The target is a DUF4143 domain-containing protein from Corynebacterium: MLGANNQKLKEDLLTTGFLFESAVVHDLRIMVEALGGKIYHYRDSNGHEIDAVLTFPDGRWAAVEIKLGAKAALNAQDSLKKAVAQIKAAQPPAFLAIISGNGPTLTLGENTITFPLSSLGWHGK

The starting binder is a nanobody, numbered sequentially along its chain: QVQLVESGGGSVQPGESLRLSCQASGRDTDLNAMAWYRQAPGKQRELVARINKSEIEIYGDSAWGRFTISRDNTRNTVYLQMTSLNVEDTAVYYCNGQNYAGFFVPPGDSYWGRGTQVTVSS

Computed backbone of the complex, before any changes:
Amino acid sequence: MLGANNQKLKEDLLTTGFLFESAVVHDLRIMVEALGGKIYHYRDSNGHEIDAVLTFPDGRWAAVEIKLGAKAALNAQDSLKKAVAQIKAAQPPAFLAIISGNGPTLTLGENTITFPLSSLGWHGK
Amino acid sequence: QVQLVESGGGSVQPGESLRLSCQASGRDTDLNAMAWYRQAPGKQRELVARINKSEIEIYGDSAWGRFTISRDNTRNTVYLQMTSLNVEDTAVYYCNGQNYAGFFVPPGDSYWGRGTQVTVSS
Repeated sequence: MLGANNQKLKEDLLTTGFLFESAVVHDLRIMVEALGGKIYHYRDSNGHEIDAVLTFPDGRWAAVEIKLGAKAALNAQDSLKKAVAQIKAAQPPAFLAIISGNGPTLTLGENTITFPLSSLGWHGK
Repeated sequence: QVQLVESGGGSVQPGESLRLSCQASGRDTDLNAMAWYRQAPGKQRELVARINKSEIEIYGDSAWGRFTISRDNTRNTVYLQMTSLNVEDTAVYYCNGQNYAGFFVPPGDSYWGRGTQVTVSS
């Protein structure tokens, strides 16, 4: 096994994941702003991050994780819920979402859904 | 009853760093959340970053990956470490403080500093 090839592969995967996250955030921002909302990024003192926190004028909010790979998306639910539990807000999140590159569309539990990026653009960009 | 005073602004070249500070003084300086906003000419004021007493941070899209907010509750001070500055970061940066939690809502009853200019130009 060649260590240099493993390093290059890891760097390429990290770069691709970063580009994918940036593209998803761009699309989310357009949609959220069209609805009068705002998009933010979350970090806590334990290093937990939420890729996008969406807020809307009526006080509703949502949290979104972004994972390029379908397996990573299916495994992200617990981490997302832990980060959301630390957010003090007037009401619970309206939904939690995990957006993937090509994963399935599934309900992962109460108010949590995963779906591919192509589903985000379906209804009126 | 709270006064917010920003410092650390200035002129820098693209790619450089600045650290902004904002100190709260006056009565009831134990603010639940502190934040940095900015306003570039001709644009609306936008959130850069916000931090609460539990050190939970949120960032506006333009700041993510480049700026870091932190606070020192013993000195009632909030900081913004800005790195990889570019021309689009040129703006007046305002400190904001809020006594009541509204983590994701715009500040209602809140305190504003007078702002500090950051200029990024070659």

All structures and binding outcomes here are computational predictions, and none has been measured.

What does V105R do in the binder's CDR3?

Result: It is expected to reduce affinity. Val105 has no steady contact with the target, and with arginine the binder cannot be placed reliably, so contacts do not explain the loss. The starting design remains the current lead.

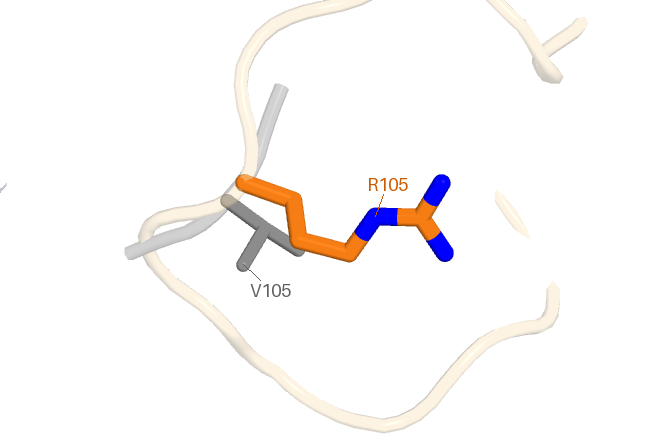
V105R, with the old side chain gray and the new one orange; target residues, blue in other close-ups, are too distant to be drawn. Throughout, dashed lines are the polar contacts of just the one model drawn; the description keeps to bonds found in a majority of the models.

How does Y59S, in CDR2, affect the complex?

Result: The modelled interaction gets weaker. Binder Tyr59 forms a backbone-to-backbone hydrogen bond with target His41. Serine could in principle do the same, yet the variant has no dependable pose, which suggests that the side chain matters too.

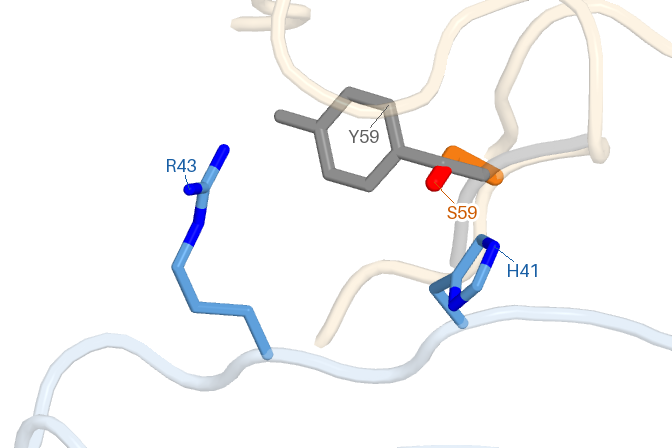
Y59S beside target His41 and Arg43.

What follows from I56F, also in CDR2?

Result: The substitution is predicted to destabilize the complex. Binder Ile56 rests against target Tyr42, whereas the phenylalanine variant finds no convincing position. A rigid, bulky ring may fit this spot poorly.

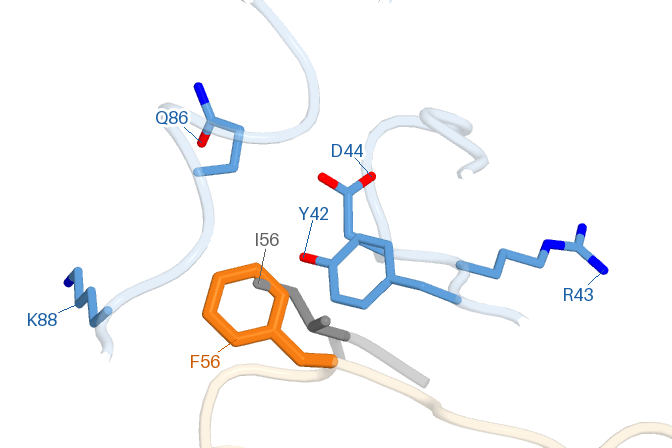
I56F among target Tyr42, Asp44, Gln86 and Lys88.

How does the binder respond to E57T?

Result: Predicted affinity falls. Glu57 in CDR2 lies against target Arg43, holding it through a backbone hydrogen bond and a salt bridge. The pose with threonine is uncertain, but this short, neutral residue cannot supply the charge pair, a likely cost.

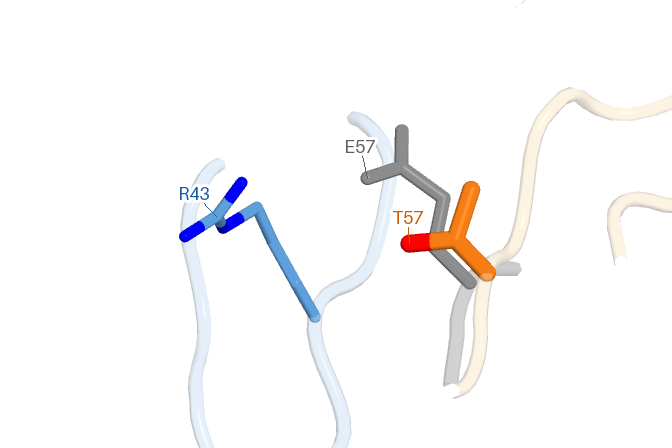
E57T next to target Arg43.

What is the effect of I56M?

Result: It is expected to enhance affinity. Binder Met56 keeps the contact with target Tyr42 and also reaches Ile87, while binder Phe103 loses touch with both. A flexible, unbranched chain seems to suit this space. The variant becomes the current lead.

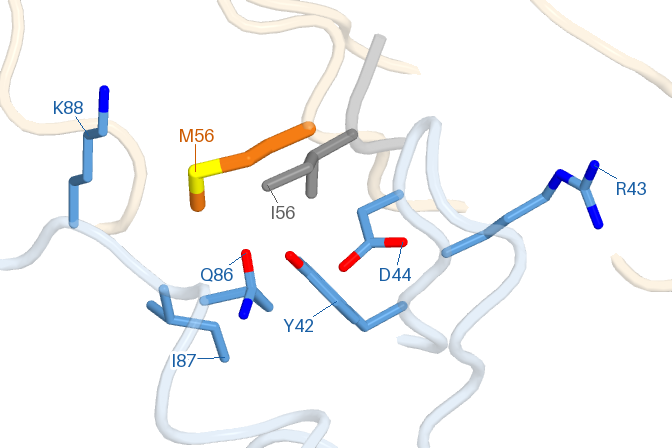
I56M with target Tyr42, Ile87 and their neighbours.

What happens when Y59G is added?

Result: The modelled interaction gets much weaker. In the current lead, Tyr59 bonds to the backbone of target His41 and leans on target Arg43; with glycine, no reliable complex emerges. Removing the side chain probably both sacrifices packing and loosens the binder's strand.

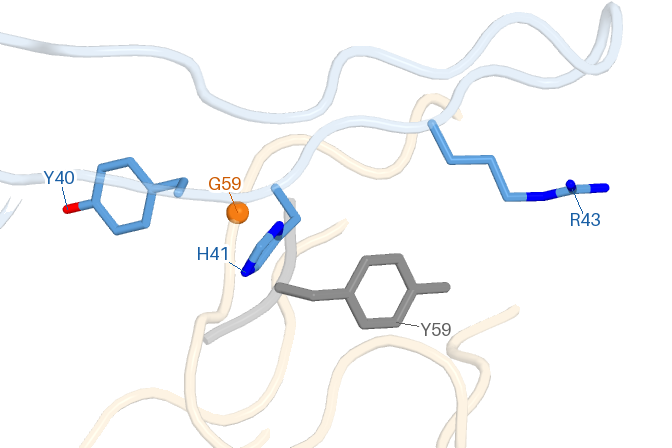
Y59G laid onto the earlier design's pose, near target Tyr40, His41 and Arg43.

How does S54N, in CDR2, compare with the current lead?

Result: Expected affinity is about the same. Binder Ser54 only grazes target Ser45 and Lys88, and asparagine just brushes Lys88, so the position appears peripheral. The substitution is not kept.

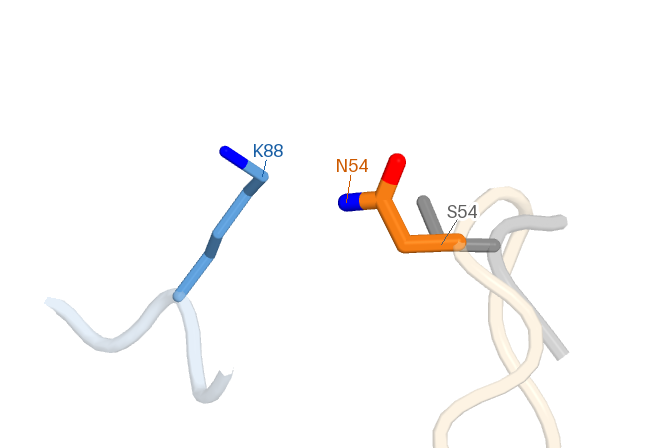
S54N near target Lys88.

What does S54T/Y59W/F104Y do?

Result: The predicted stability of the complex is essentially unchanged. Binder Thr54 skims target Ser45, and Trp59 keeps the backbone bond to target His41 but leaves Arg43. In CDR3, Phe104 sits in a largely hydrophobic patch of target Val53, Thr55, Trp61, Ile87 and Ala89. Tyr104 lies against target Pro57 instead, perhaps because its hydroxyl is hard to bury, while binder Phe103 picks up target Tyr42, Val53 and Thr55. Gains and losses may cancel, and none of these substitutions is carried forward.

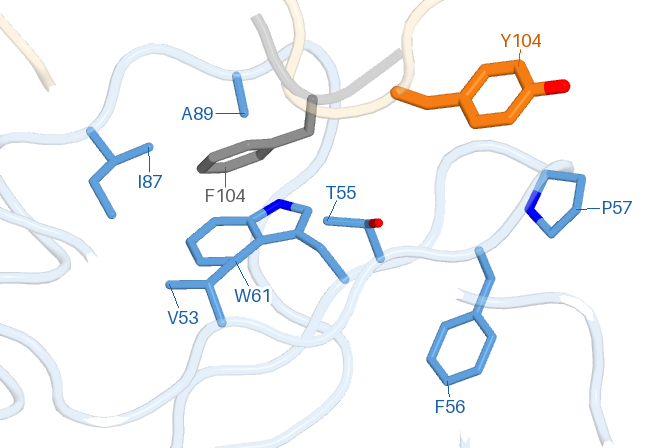
F104Y with target Val53, Thr55, Pro57, Trp61, Ile87 and Ala89.

How does G102D, in CDR3, affect the interaction?

Result: It is predicted to stabilize the complex. Binder Gly102 has no lasting partner, whereas Asp102 rests against target Ala90. No salt bridge appears, so the benefit may come from the added contact or a less mobile loop. Asp102 joins Met56 in the current lead.

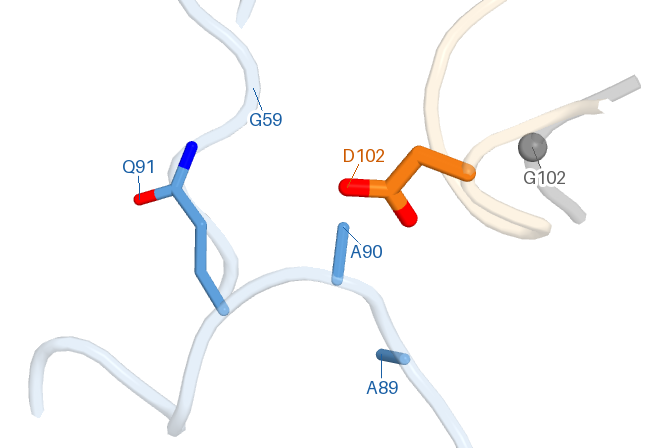
G102D near target Gly59, Ala89, Ala90 and Gln91.

What comes of E57I?

Result: A large drop in affinity is expected. Binder Ile57 retains the backbone bond with target Arg43, but the salt bridge goes, as does the packing of binder Tyr59 against that arginine. In this setting, glutamate may both attract Arg43 and position it for Tyr59.

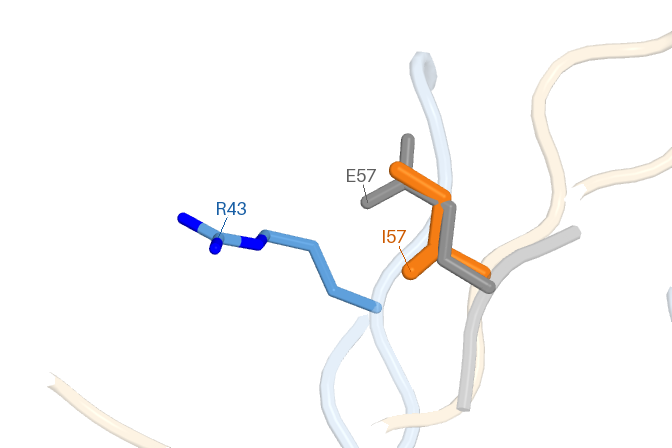
E57I beside target Arg43.

How does Y59N fare?

Result: The modelled interaction weakens. Binder Asn59 preserves the backbone bond with target His41 but lacks the packing and hydrogen bond that tyrosine now makes with target Arg43. Binder Trp64 also parts from target Glu49. New contacts, from binder Met56 to target Asp44 and Gln86 and from binder Glu57 to Arg43, apparently do not make up for the ring.

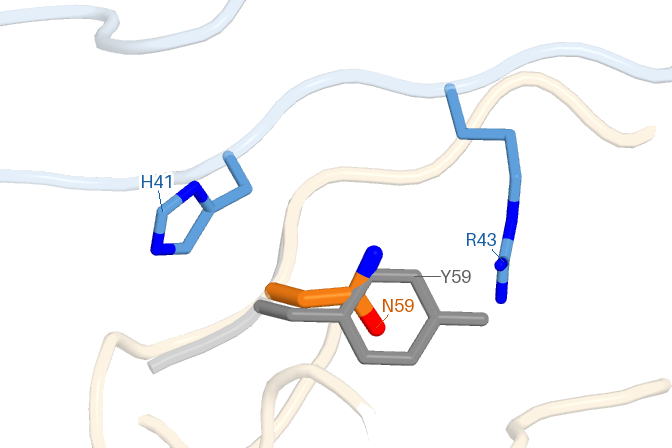
Y59N with target His41 and Arg43.

What does E57D change?

Result: It is predicted to destabilize the complex greatly. Binder Asp57 touches target Arg43 and keeps the backbone bond, but forms no salt bridge despite its negative charge. Being one carbon shorter probably leaves it poorly placed. Binder Trp64 gains a contact with target Tyr42, which does not rescue the variant.

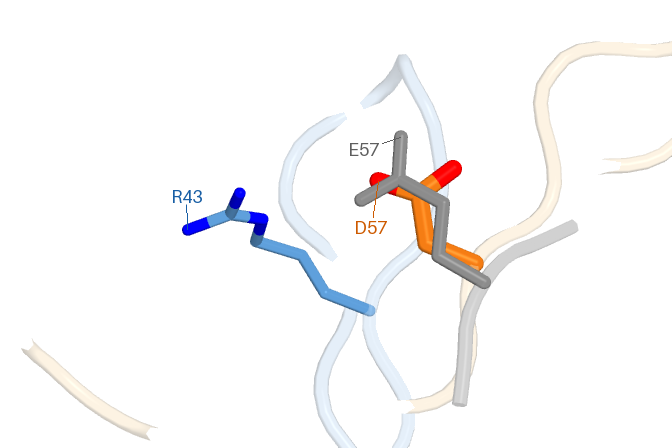
E57D alongside target Arg43.

What happens with M56K?

Result: This is expected to reduce affinity. Binder Met56 lies against target Tyr42, Ile87 and Lys88; lysine keeps Tyr42 but trades the others for Asp44 and Gln86. Its positive charge may be unwelcome near Ile87 and Lys88. The loss comes despite a new hydrogen bond from binder Asp102 to the backbone of target Ala90.

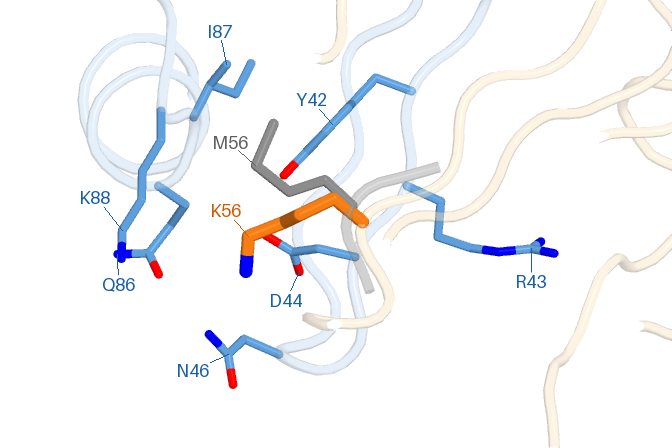
M56K among target Tyr42, Asp44, Gln86, Ile87 and Lys88.

How does M56Q/E57I/V105R compare with the current lead?

Result: The modelled interaction gets stronger. Binder Gln56 gives up methionine's packing against target Ile87 and Lys88, lies against Tyr42 and Asp44, and hydrogen-bonds to Tyr42 and the backbones of Gln86 and Lys88. Binder Ile57 keeps only the backbone bond to target Arg43. Binder Val105 has come to rest on target Gly59, whereas Arg105 merely grazes Asp58 and Gly59.

Elsewhere, binder Phe103 gains a backbone-to-backbone bond with target Lys88, while binder Tyr59 loses its hydrogen bond to Arg43 and Trp64 leaves target Glu49. E57I and V105R were each unfavourable alone in earlier designs, so glutamine's polar network is a plausible source of the gain, though no variant isolates it. All three substitutions enter the current lead.

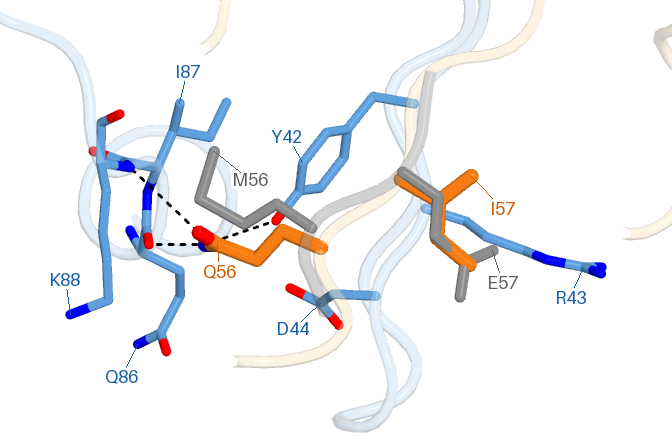
M56Q/E57I with target Tyr42, Arg43, Asp44, Gln86, Ile87 and Lys88.

What is the effect of E55R/I58T/Y59Q, all in CDR2?

Result: Predicted affinity falls sharply. In the current lead, Glu55 lightly touches target Arg43, Asp44 and Ser45, Ile58 lies against target Tyr40 and Tyr42, and Tyr59 pairs with the backbone of target His41. The variant has no trustworthy pose. Lost hydrophobic surface or repulsion from Arg43 could contribute, but the individual effects cannot be separated.

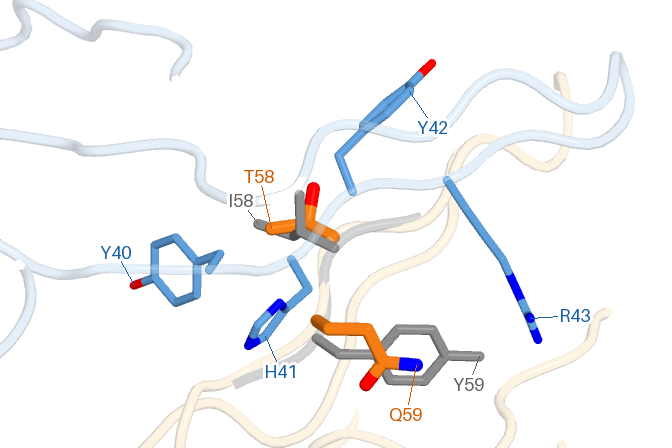
I58T/Y59Q laid onto the earlier design's pose, beside target Tyr40, His41, Tyr42 and Arg43.

How does the complex respond to S110Q, in CDR3?

Result: It is predicted to become less stable. Neither serine nor glutamine makes a persistent target contact here. Binder Trp64 loses its packing against target Arg43, but the contacts do not show how the substitution would cause that.

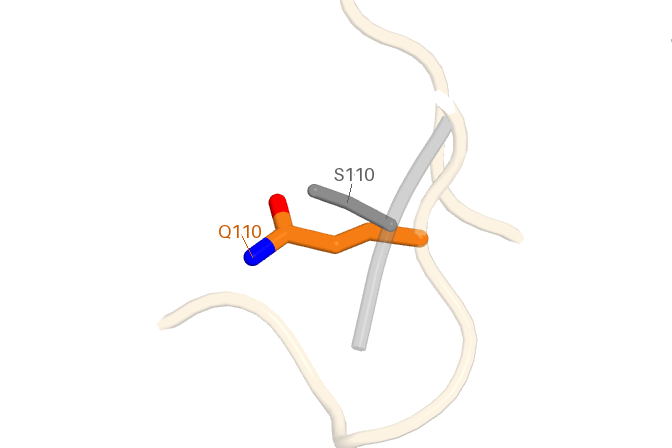
S110Q, with no target residue close enough to be drawn.

What does F104L do?

Result: It is expected to enhance affinity. Binder Leu104 keeps phenylalanine's contacts with target Val53, Trp61, Ile87 and Ala89 and drops Thr55, while binder Asp102 gains a hydrogen bond to the backbone of target Ala90. A smaller nonpolar residue may let the loop settle more comfortably. This variant becomes the current lead.

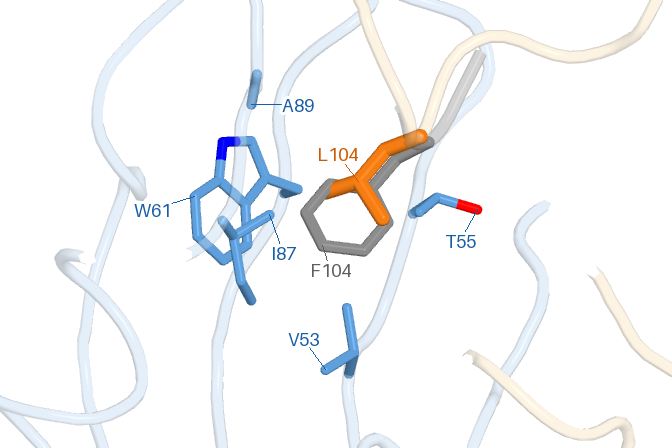
F104L against target Val53, Thr55, Trp61, Ile87 and Ala89.

The best design overall carries I56Q/E57I/G102D/F104L/V105R relative to the start. Its interface is modelled with confidence, and its predicted interaction is far stronger than the starting binder's.

Its sequence is: QVQLVESGGGSVQPGESLRLSCQASGRDTDLNAMAWYRQAPGKQRELVARINKSEQIIYGDSAWGRFTISRDNTRNTVYLQMTSLNVEDTAVYYCNGQNYADFLRPPGDSYWGRGTQVTVSS

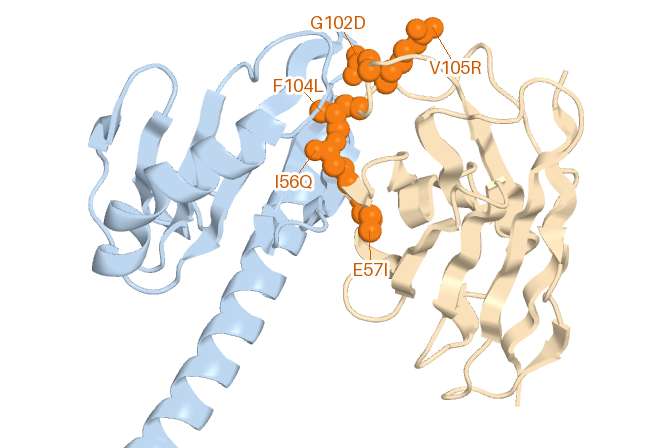
The final complex, with the target pale blue, the binder pale orange and the side chains that differ from the start as orange spheres.

Against this target, the predictions favour a binder whose CDR2 pairs with the target's strand, backbone to backbone, through position 57 at Arg43 and position 59 at His41. Position 59 prefers an aromatic side chain: serine, glycine and asparagine all lower predicted affinity, while tryptophan is tolerated in one combination. Binder Leu47 and Ile58 cover target Tyr40, with Ile58 also meeting Tyr42. In the framework, Asp61 forms a salt bridge with target Arg29 and Trp64 lies on target His41 and Arg43, though neither position is varied.

At binder position 56, the predictions favour a flexible, uncharged chain over phenylalanine or lysine: methionine for packing or, in the final combination, glutamine for hydrogen bonds. Replacing Glu57 on its own is best avoided, even with aspartate; isoleucine succeeds there only alongside Gln56 and Arg105.

In CDR3, they favour aspartate at 102 beside target Ala90, a backbone bond from 103 to target Lys88, and a nonpolar side chain at 104, leucine ahead of phenylalanine, for the target's patch of Val53, Trp61, Ile87 and Ala89.